Redesigning a Minibinder for a Bacillus MobA-like Protein

The surface covered by this binder draws on both ends of the target chain. A loop-rich stretch near the N terminus lies alongside a largely helical segment near the C terminus, where acidic side chains mix with aromatic and aliphatic ones. The target is a MobA-like NTP transferase domain-containing protein from Bacillus, and the binder is a helical miniprotein of 69 residues. All structures and outcomes here come from computation, not measurement.

Target sequence: MKKINKSKRFGALILAAGESSRMGKPKQLLSINNETMIQHVIKQVVQAGFNQIILVLGFMDKTVEKSISIKIRKKVEIVRNDQYKKGISSSIKIGIGSFKGDIPVFIFLGDQPIISQKLILEMKTCYLKYQYDAIRNNYNNTPAHPVLLGPKLLKKVDELEGDKGFNTLINKNKISVKNIDNSNDFPIIDIDTQEDYFKFIELKEGYECDQ

Starting binder sequence: QHLSRKRRTRRAKRRLVRFFLKMYRNGEKVTEKDLKKFISEKGLEDFAADLRKLYEEYLEGVEFFEEEQ

This is the structural model for those sequences.
């Protein structure tokens, strides 16, 4: 069974509204093997399977949207955040508010393309079995995306302000949290240097060719 | 059959990316002349179009990360 269609329903939120840019170009628009970074993120999230996928756009939203193939765009719901300059909390709030029903939600970043299908499946299975309020993953003892938030914690998103994200929400509340170690799945978790970029291109060529 | 051709193209691309990393670690940029020499010396002409596309992504990455450091 290569694709897991869990009986429990999960949402996915992709945050891509921020100004993580250089030279006026958002990082998620960098090309990686004939597709943009954001296209790659969305494809991985779609592949993992969710009941509802929300993509929050803001900075250069029309350009970012145009970079997404029509086939992939049909599989996500785009929400525009004109208030993205208020910080990531505004994008989290509008994104969470767009989900139907009280379902747990995975949070992904549009400029962090290193996504493990195995990790997502592990997080889904863990949530269904143990009912944690949040599940985080760690890379070399550093919290990484995605993070899974249960409905109890999601109802508190209005407490977020400015550039405070999901870790602030988790730390502020008395909740059950599971941390999963992801350090052995990828050599990097973020693309901050030219070397990281080339390492990811090499990794993507090996990984996707074998699938 | 398709997987075999895809596998050979993947190998060619990985070899070029390793060359990019080697040059980067030496503080050197890969020029179009360097790309042509790499293709010729490694006998990778059958993959030249794919390698040229990868070189264009290399240039985009250089521009993005160098100017923002």
């Amino acid at each position: 069974m290569k694709k897991i269609n869990k009986s429990k329903r999960f949402g996915a939120l992709i945050l891509a509204a921020g100004e993580s840019s250089r030279m006026g170009k958002p990082k998620q628009l960098l090309s990686i093997n004939n597709e943009t970074m954001i296209q790659h993120v969305i494809k991985q999230v779609v592949q993992a399977g969710f009941n509802q996928i929300i993509l929050v756009l803001g900075f250069m939203d029309k350009t970012v949207e145009k970079s997404i193939s029509i086939k992939i765009r049909k599989k996500v719901e785009i929400v525009r955040n004109d208030q993205y300059k208020k910080g990531i909390s505004s994008s989290i709030k509008i994104g969470i508010g767009s989900f139907k029903g009280d379902i747990p939600v995975f949070i992904f970043l549009g400029d962090q393309p290193i996504i493990s299908q195995k990790l997502i499946l592990e997080m889904k299975t863990c949530y269904l079995k143990y009912q944690y309020d949040a599940i985080r993953n760690n890379y070399n003892n550093t919290p990484a995306h995605p993070v899974l938030l249960g409905p109890k914690l999601l109802k508190k998103v209005d407490e977020l302000e400015g550039d405070k994200g999901f870790n602030t929400l988790i730390n502020k509340n008395k909740i059950s949290v599971k941390n999963i170690d992801n350090s052995n799945d990828f050599p990097i978790i973020d693309i901050d240097t030219q070397e990281d970029y080339f390492k990811f291109i090499e990794l993507k060529e090996g990984y996707e060719c074998d699938q | 059959q398709h997987l075999s051709r895809k596998r050979r193209t993947r190998r060619a691309k990985r070899r070029l990316v390793r060359f990019f990393l080697k040059m980067y670690r030496n503080g050197e940029k890969v020029t179009e002349k360097d790309l042509k020499k790499f293709i010729s010396e490694k006998g990778l002409e059958d993959f030249a179009a794919d390698l040229r596309k990868l070189y264009e992504e290399y240039l985009e990455g250089v521009e993005f990360f160098e100017e923002e450091q």

Each mutant is made from the working design, the best one so far, and compared with it. Edits always refer to binder residues.

1. R10H+E57Q scores above the starting sequence and becomes the working design. The starting binder cannot be placed reliably on the target, so there are no earlier contacts to compare. In the mutant, H10 in helix 1 hydrogen-bonds to target E205 and rests against E208 and C209, while Q57 in helix 3 hydrogen-bonds to target Y197. A polar attachment on each helix may help settle the binder's orientation, but the two contributions cannot be separated.

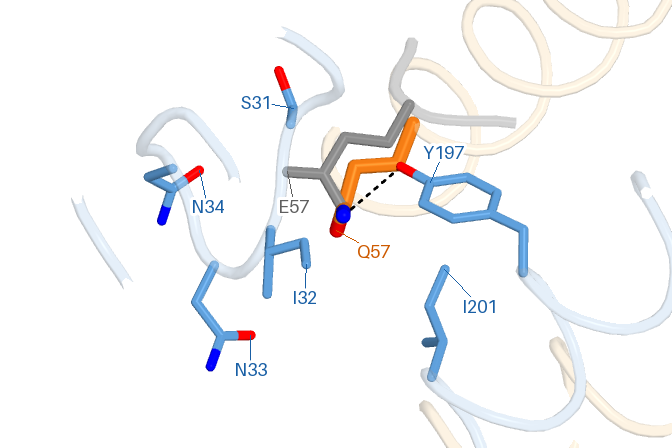
E57Q is shown with the old side chain in gray, the new one in orange, and target residues including S31, N34 and Y197 in blue. Each close-up shows one of several predicted models, with close polar atoms joined by dashes; a bond that most other predictions lack is treated as absent in the text.

2. With K53S+L54M, both in helix 3, predicted affinity rises, and the pair is kept. K53 lies against target N34, whereas the shorter serine has no lasting contact at this stage. L54 only grazes target I201, but methionine lies against both I201 and E205. Its longer, flexible side chain plausibly fills the gap better, although the serine may also contribute. The gain comes despite the loss of the hydrogen bond from binder Q57 to target Y197.

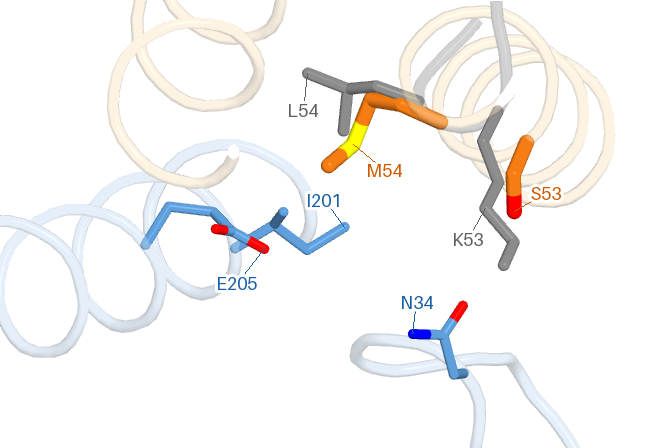
K53S+L54M is shown with target N34, I201 and E205.

3. E63Y is expected to be a much weaker binder and is set aside. E63, in helix 3, only brushes target M23, and the tyrosine finds no steady partner. So small a change in contacts does not explain so large a decline.

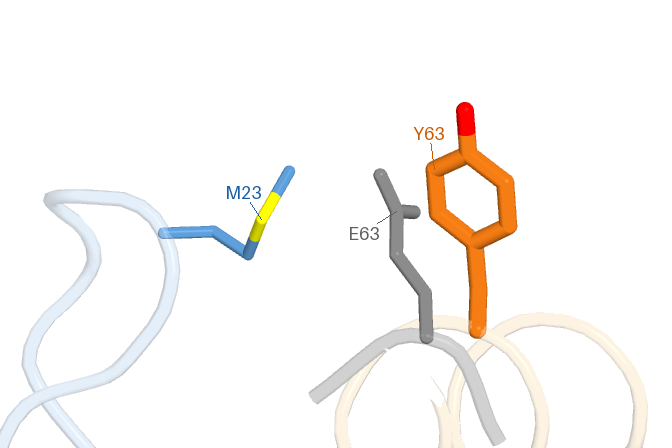
E63Y is shown beside target M23.

4. S53F+M54E scores far below the working design, which stays as it is. The mutant has no dependable placement on the target. S53 has no steady contact to lose, but M54 lies against target I201 and E205, and glutamate would put negative charge beside both a hydrophobic side chain and an acid. That mismatch is one possible cause; crowding by the bulky F53 is another.

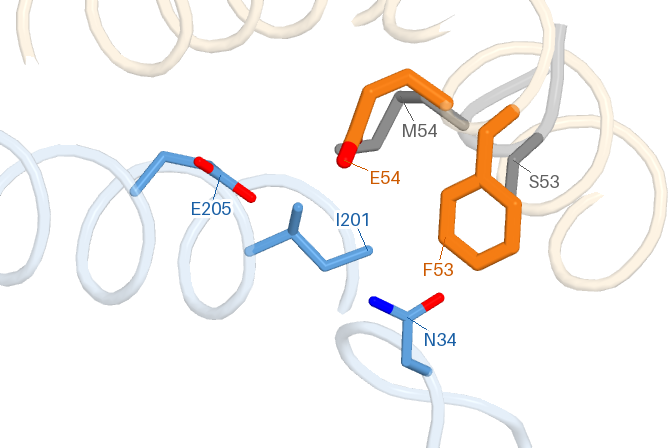
S53F+M54E appears with target N34, I201 and E205.

5. K13N+V17R, in helix 1, underperforms badly in silico and is discarded. In the working design, K13 lies along target E205, and V17 nestles against target F198 and E202. The mutant's binding geometry is uncertain. Arginine might seem suited to an acidic surface, but it may be too large and polar for the space valine occupies. Asparagine also removes reach and positive charge near target E205, so either edit could be responsible.

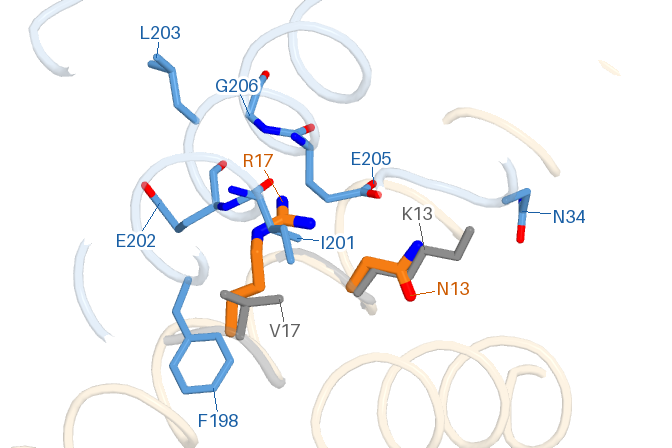
K13N+V17R is laid onto the earlier design's pose, near target F198, I201, E202 and E205.

6. The modelled interface improves with R14I+K42Q, and both edits are carried forward. R14, in helix 1, touches target E202, E205 and G206 and forms a salt bridge with E202; isoleucine keeps only the E205 contact. Position 42, in helix 2, has no steady target contact before or after. Packing is also lost between binder R18 and target E202, and between binder M54 and target I201. These losses do not account for the gain, though they show that this particular salt bridge is dispensable in the model.

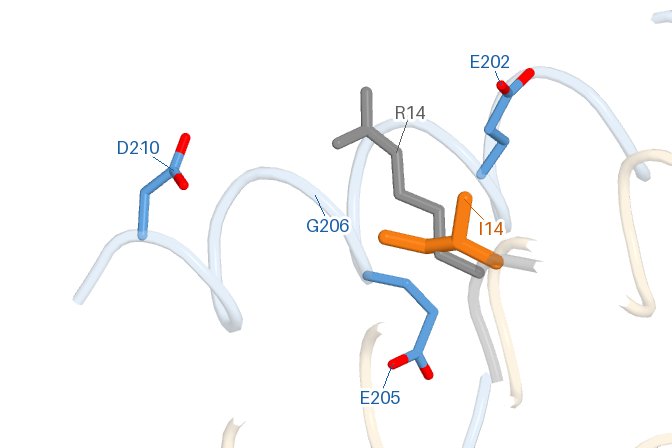
R14I is shown with target E202, E205, G206 and D210.

7. Predicted affinity falls sharply with M54F+E67G, and neither helix 3 edit is kept. Beforehand, M54 contacts target E205 and E67 contacts target R22; afterward, the binder cannot be positioned with confidence. A rigid ring may fit poorly where methionine can bend, while glycine removes a side chain and tends to destabilize helices. The pair does not reveal which matters more.

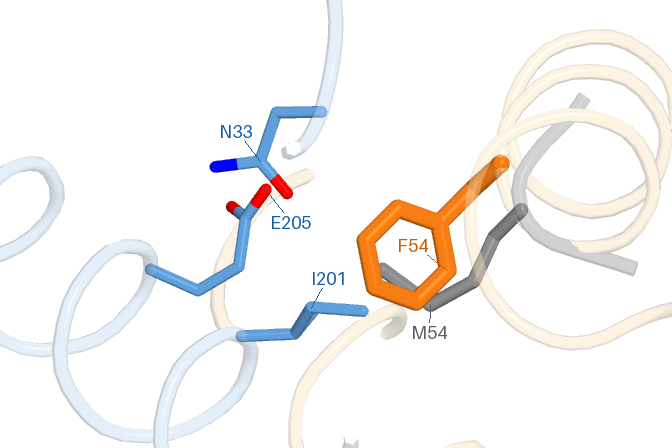
M54F is overlaid on the earlier design's pose, with target N33, I201 and E205.

8. E60R outperforms the working design in silico and replaces it. In helix 3, E60 forms a salt bridge with target K25, touches L30 and hydrogen-bonds to S31. Arginine gives up the K25 and L30 contacts but hydrogen-bonds to both S31 and N34 of the target, also lying against N34. Its long side chain and multiple hydrogen-bond donors seem suited to spanning this polar loop. Elsewhere, binder R7, R18 and Y24 gain packing against target C209, E202 and F198, respectively, while binder F64 loses target R22 and K27, and binder F65 loses target I191. The benefit belongs to this single edit, but may partly reflect a closer seating of helix 1.

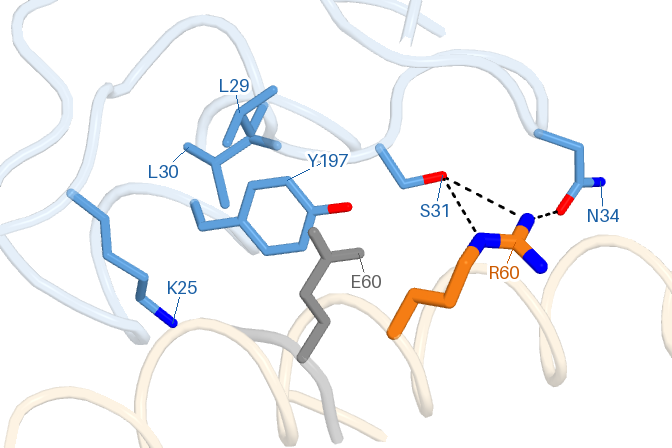
E60R is shown among target K25, L30, S31 and N34.

9. R7G+F20E is expected to be a far weaker binder and is dropped. In helix 1 of the working design, R7 touches target C209 and hydrogen-bonds to its backbone, while F20 meets the ring of target F198. No reliable complex emerges for the mutant. Glycine cannot supply the arginine's side-chain contacts, and glutamate is a poor substitute in aromatic packing, so both edits are plausible causes.

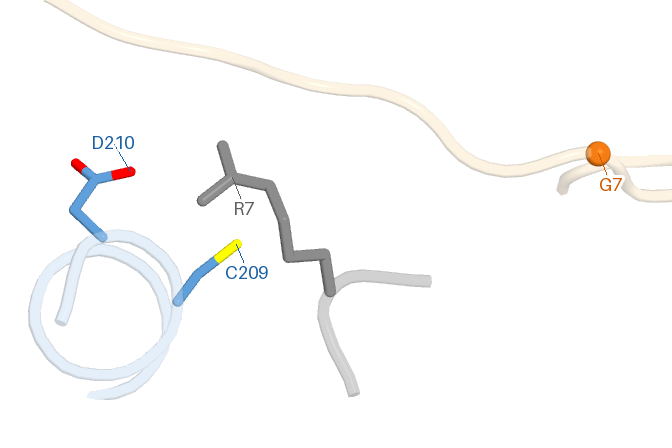
R7G is placed on the earlier design's pose, beside target C209 and D210.

10. Y24H scores about level with the working design, so Y24 stays. Both side chains, in helix 1, lie against target Q194, E195 and F198, and binder R60 gains packing against target S31. The smaller histidine ring apparently covers this patch about as well as tyrosine, suggesting that the hydroxyl is not essential.

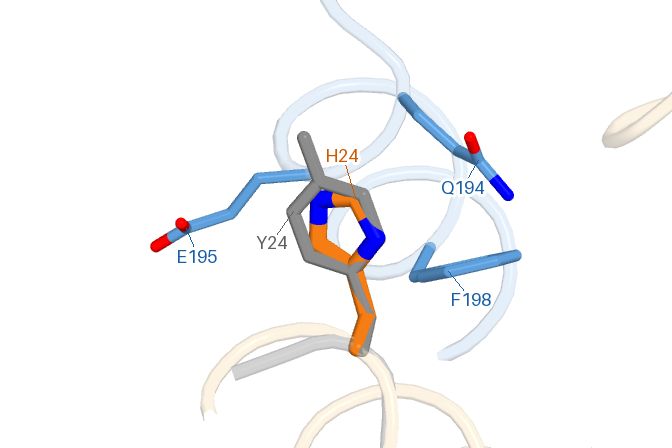
Y24H is shown with target Q194, E195 and F198.

11. With F20D+Y58W, the modelled interface deteriorates severely, and the edits are rejected. F20 in helix 1 and Y58 in helix 3 both contact target F198 in the working design, whereas the mutant has no trustworthy placement. Aspartate replaces a hydrophobic ring with a charge, and tryptophan may be too bulky for the shared site. Both mutants with an acid at position 20 fare poorly, which suggests that the ring matters, but each carries a second edit.

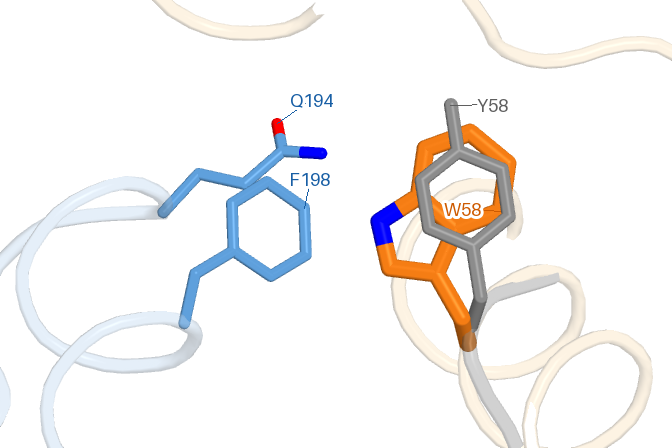
Y58W is superimposed on the earlier design's pose, with target Q194 and F198.

12. F64L scores far below the working design and is not adopted. F64, in helix 3, sits among target M23, K25, L29 and L30, and its backbone hydrogen-bonds to K25. Leucine still touches K25, L29 and L30 but loses M23 and that bond. Hydrogen bonds from binder S53, Q57 and R60 to target N34 also disappear. Hydrophobicity alone seems insufficient here: the broad, flat ring may hold helix 3 in register along the target loop.

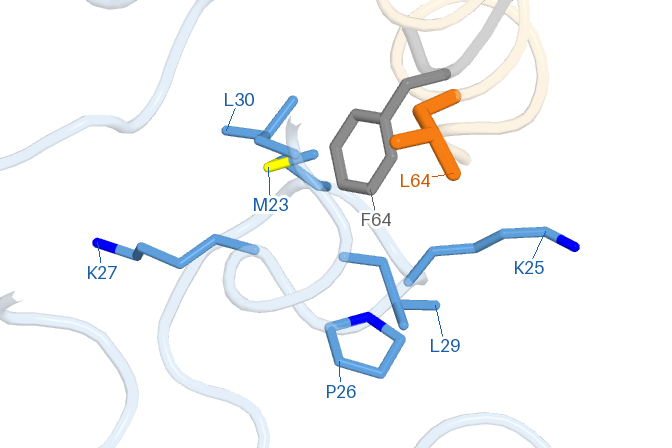
F64L is shown among target M23, K25, L29 and L30.

13. H10R+F64G underperforms by a wide margin in silico, leaving the working design unchanged. H10 hydrogen-bonds to target E205 and touches E208 and C209, but the mutant's placement is too uncertain to assign new contacts. Since even leucine serves poorly at position 64, removing the side chain altogether could explain the decline. The return to the starting arginine at position 10 may add to it.

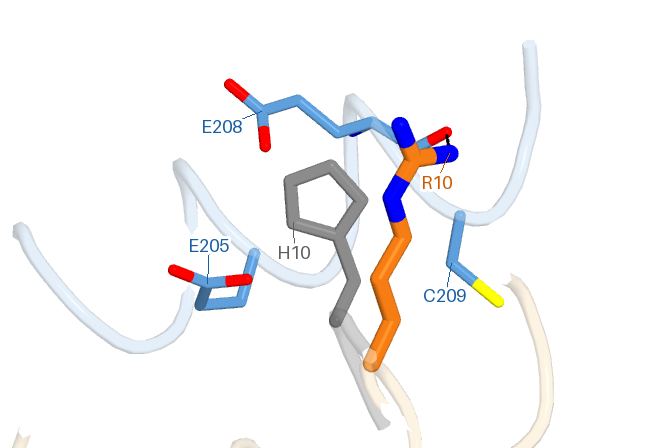
H10R appears beside target E205, E208 and C209.

14. Predicted affinity is essentially unchanged by H10Y+E67D, and the pair is not kept. Tyrosine loses histidine's hydrogen bond to target E205 but lies against E205, G206 and C209. Aspartate preserves the salt bridge that E67 now makes with target K25. Binder K6 gains hydrogen bonds to the backbone of target E208 and C209, while binder I14 loses its packing with target E205, and binder V17 with target I201 and E202. The gains and losses may roughly cancel.

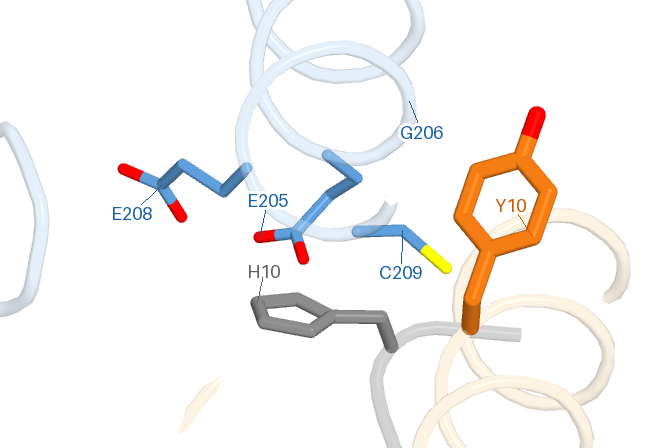
H10Y is shown with target E205, G206, E208 and C209.

15. K6R performs on a par with the working design in silico, so lysine remains. K6, early in helix 1, makes only glancing contact with target E208 and Q211, whereas arginine hydrogen-bonds to the backbone of target E208 and C209. Bonds so near the target's chain end may add little because they compete with water and restrain flexible groups.

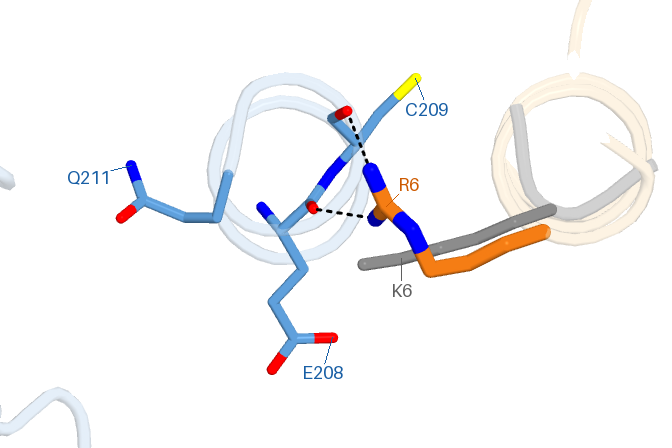
K6R is shown near target E208, C209 and Q211.

16. S53R+E68S scores about the same as the working design and is not carried forward. S53 by now hydrogen-bonds to target N34, which arginine merely skims. In the loop after helix 3, S68 keeps the contact that E68 makes with target M23 and adds a hydrogen bond to its backbone. Binder F64 loses its backbone bond to target K25. The new bond may offset the losses, or these bonds may each contribute little.

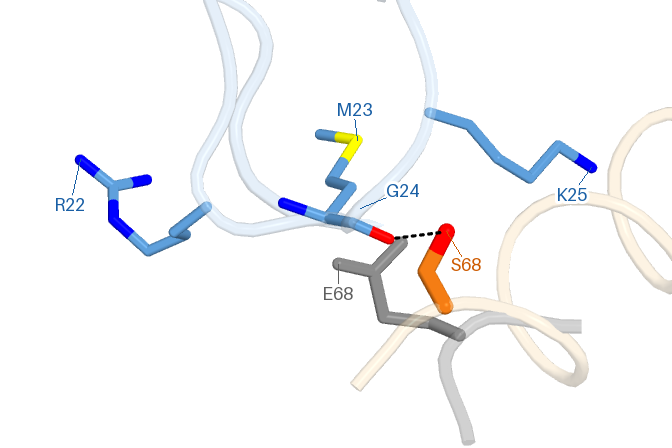
E68S is shown with target R22, M23, G24 and K25.

The best design overall is mutant 8, which carries R10H+R14I+K42Q+K53S+L54M+E57Q+E60R. It scores far above the starting binder, and its interface is predicted with confidence.

Final binder sequence: QHLSRKRRTHRAKIRLVRFFLKMYRNGEKVTEKDLKKFISEQGLEDFAADLRSMYEQYLRGVEFFEEEQ

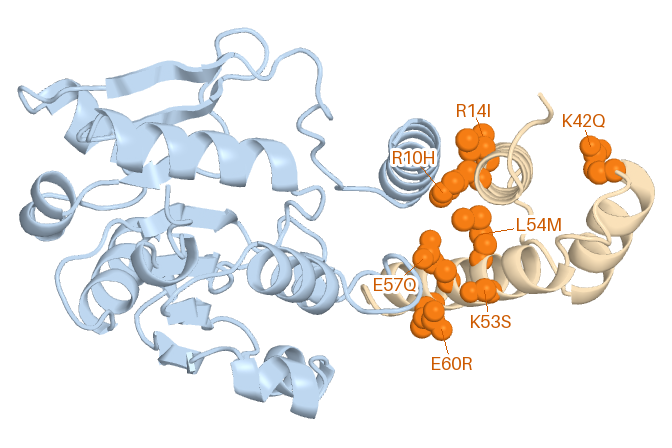
The whole final complex is shown with the target in pale blue, the binder in pale orange, and side chains that differ from the start as orange spheres.

The predictions favor a binder that surrounds target F198 with nonpolar and aromatic side chains: V17, F20, L21 and Y24 from helix 1, and Y58 from helix 3. Histidine serves about as well at position 24. Polar contacts border this patch, with binder H10 hydrogen-bonding to target E205, and binder R18 and R25 forming salt bridges with target E202 and E195, although neither arginine is tested by an edit. Isoleucine at position 14 and methionine at 54 lie against target E205, each having arrived in a favorable pair.

Along the target's N-terminal stretch, single edits give the clearest predicted preferences: phenylalanine over leucine at binder position 64, against target M23, L29 and L30, and arginine over glutamate at position 60, reaching target S31 and N34. Binder Q57 adds hydrogen bonds to the loop backbone, binder F65 spans both parts of the site, and either acid at position 67 pairs with target K25.

The predictions argue against shrinking binder F64 and, for reasons the contacts leave unclear, against tyrosine at position 63. Paired edits cast more tentative doubt on acids at 20 or 54, arginine at 17, larger rings at 54 or 58, and glycine in the contacting helices. Overall, they favor preserving well-fitted hydrophobic contacts and the hydrogen bonds to the target loop, while extra hydrogen bonds from the binder's ends bring no clear predicted gain.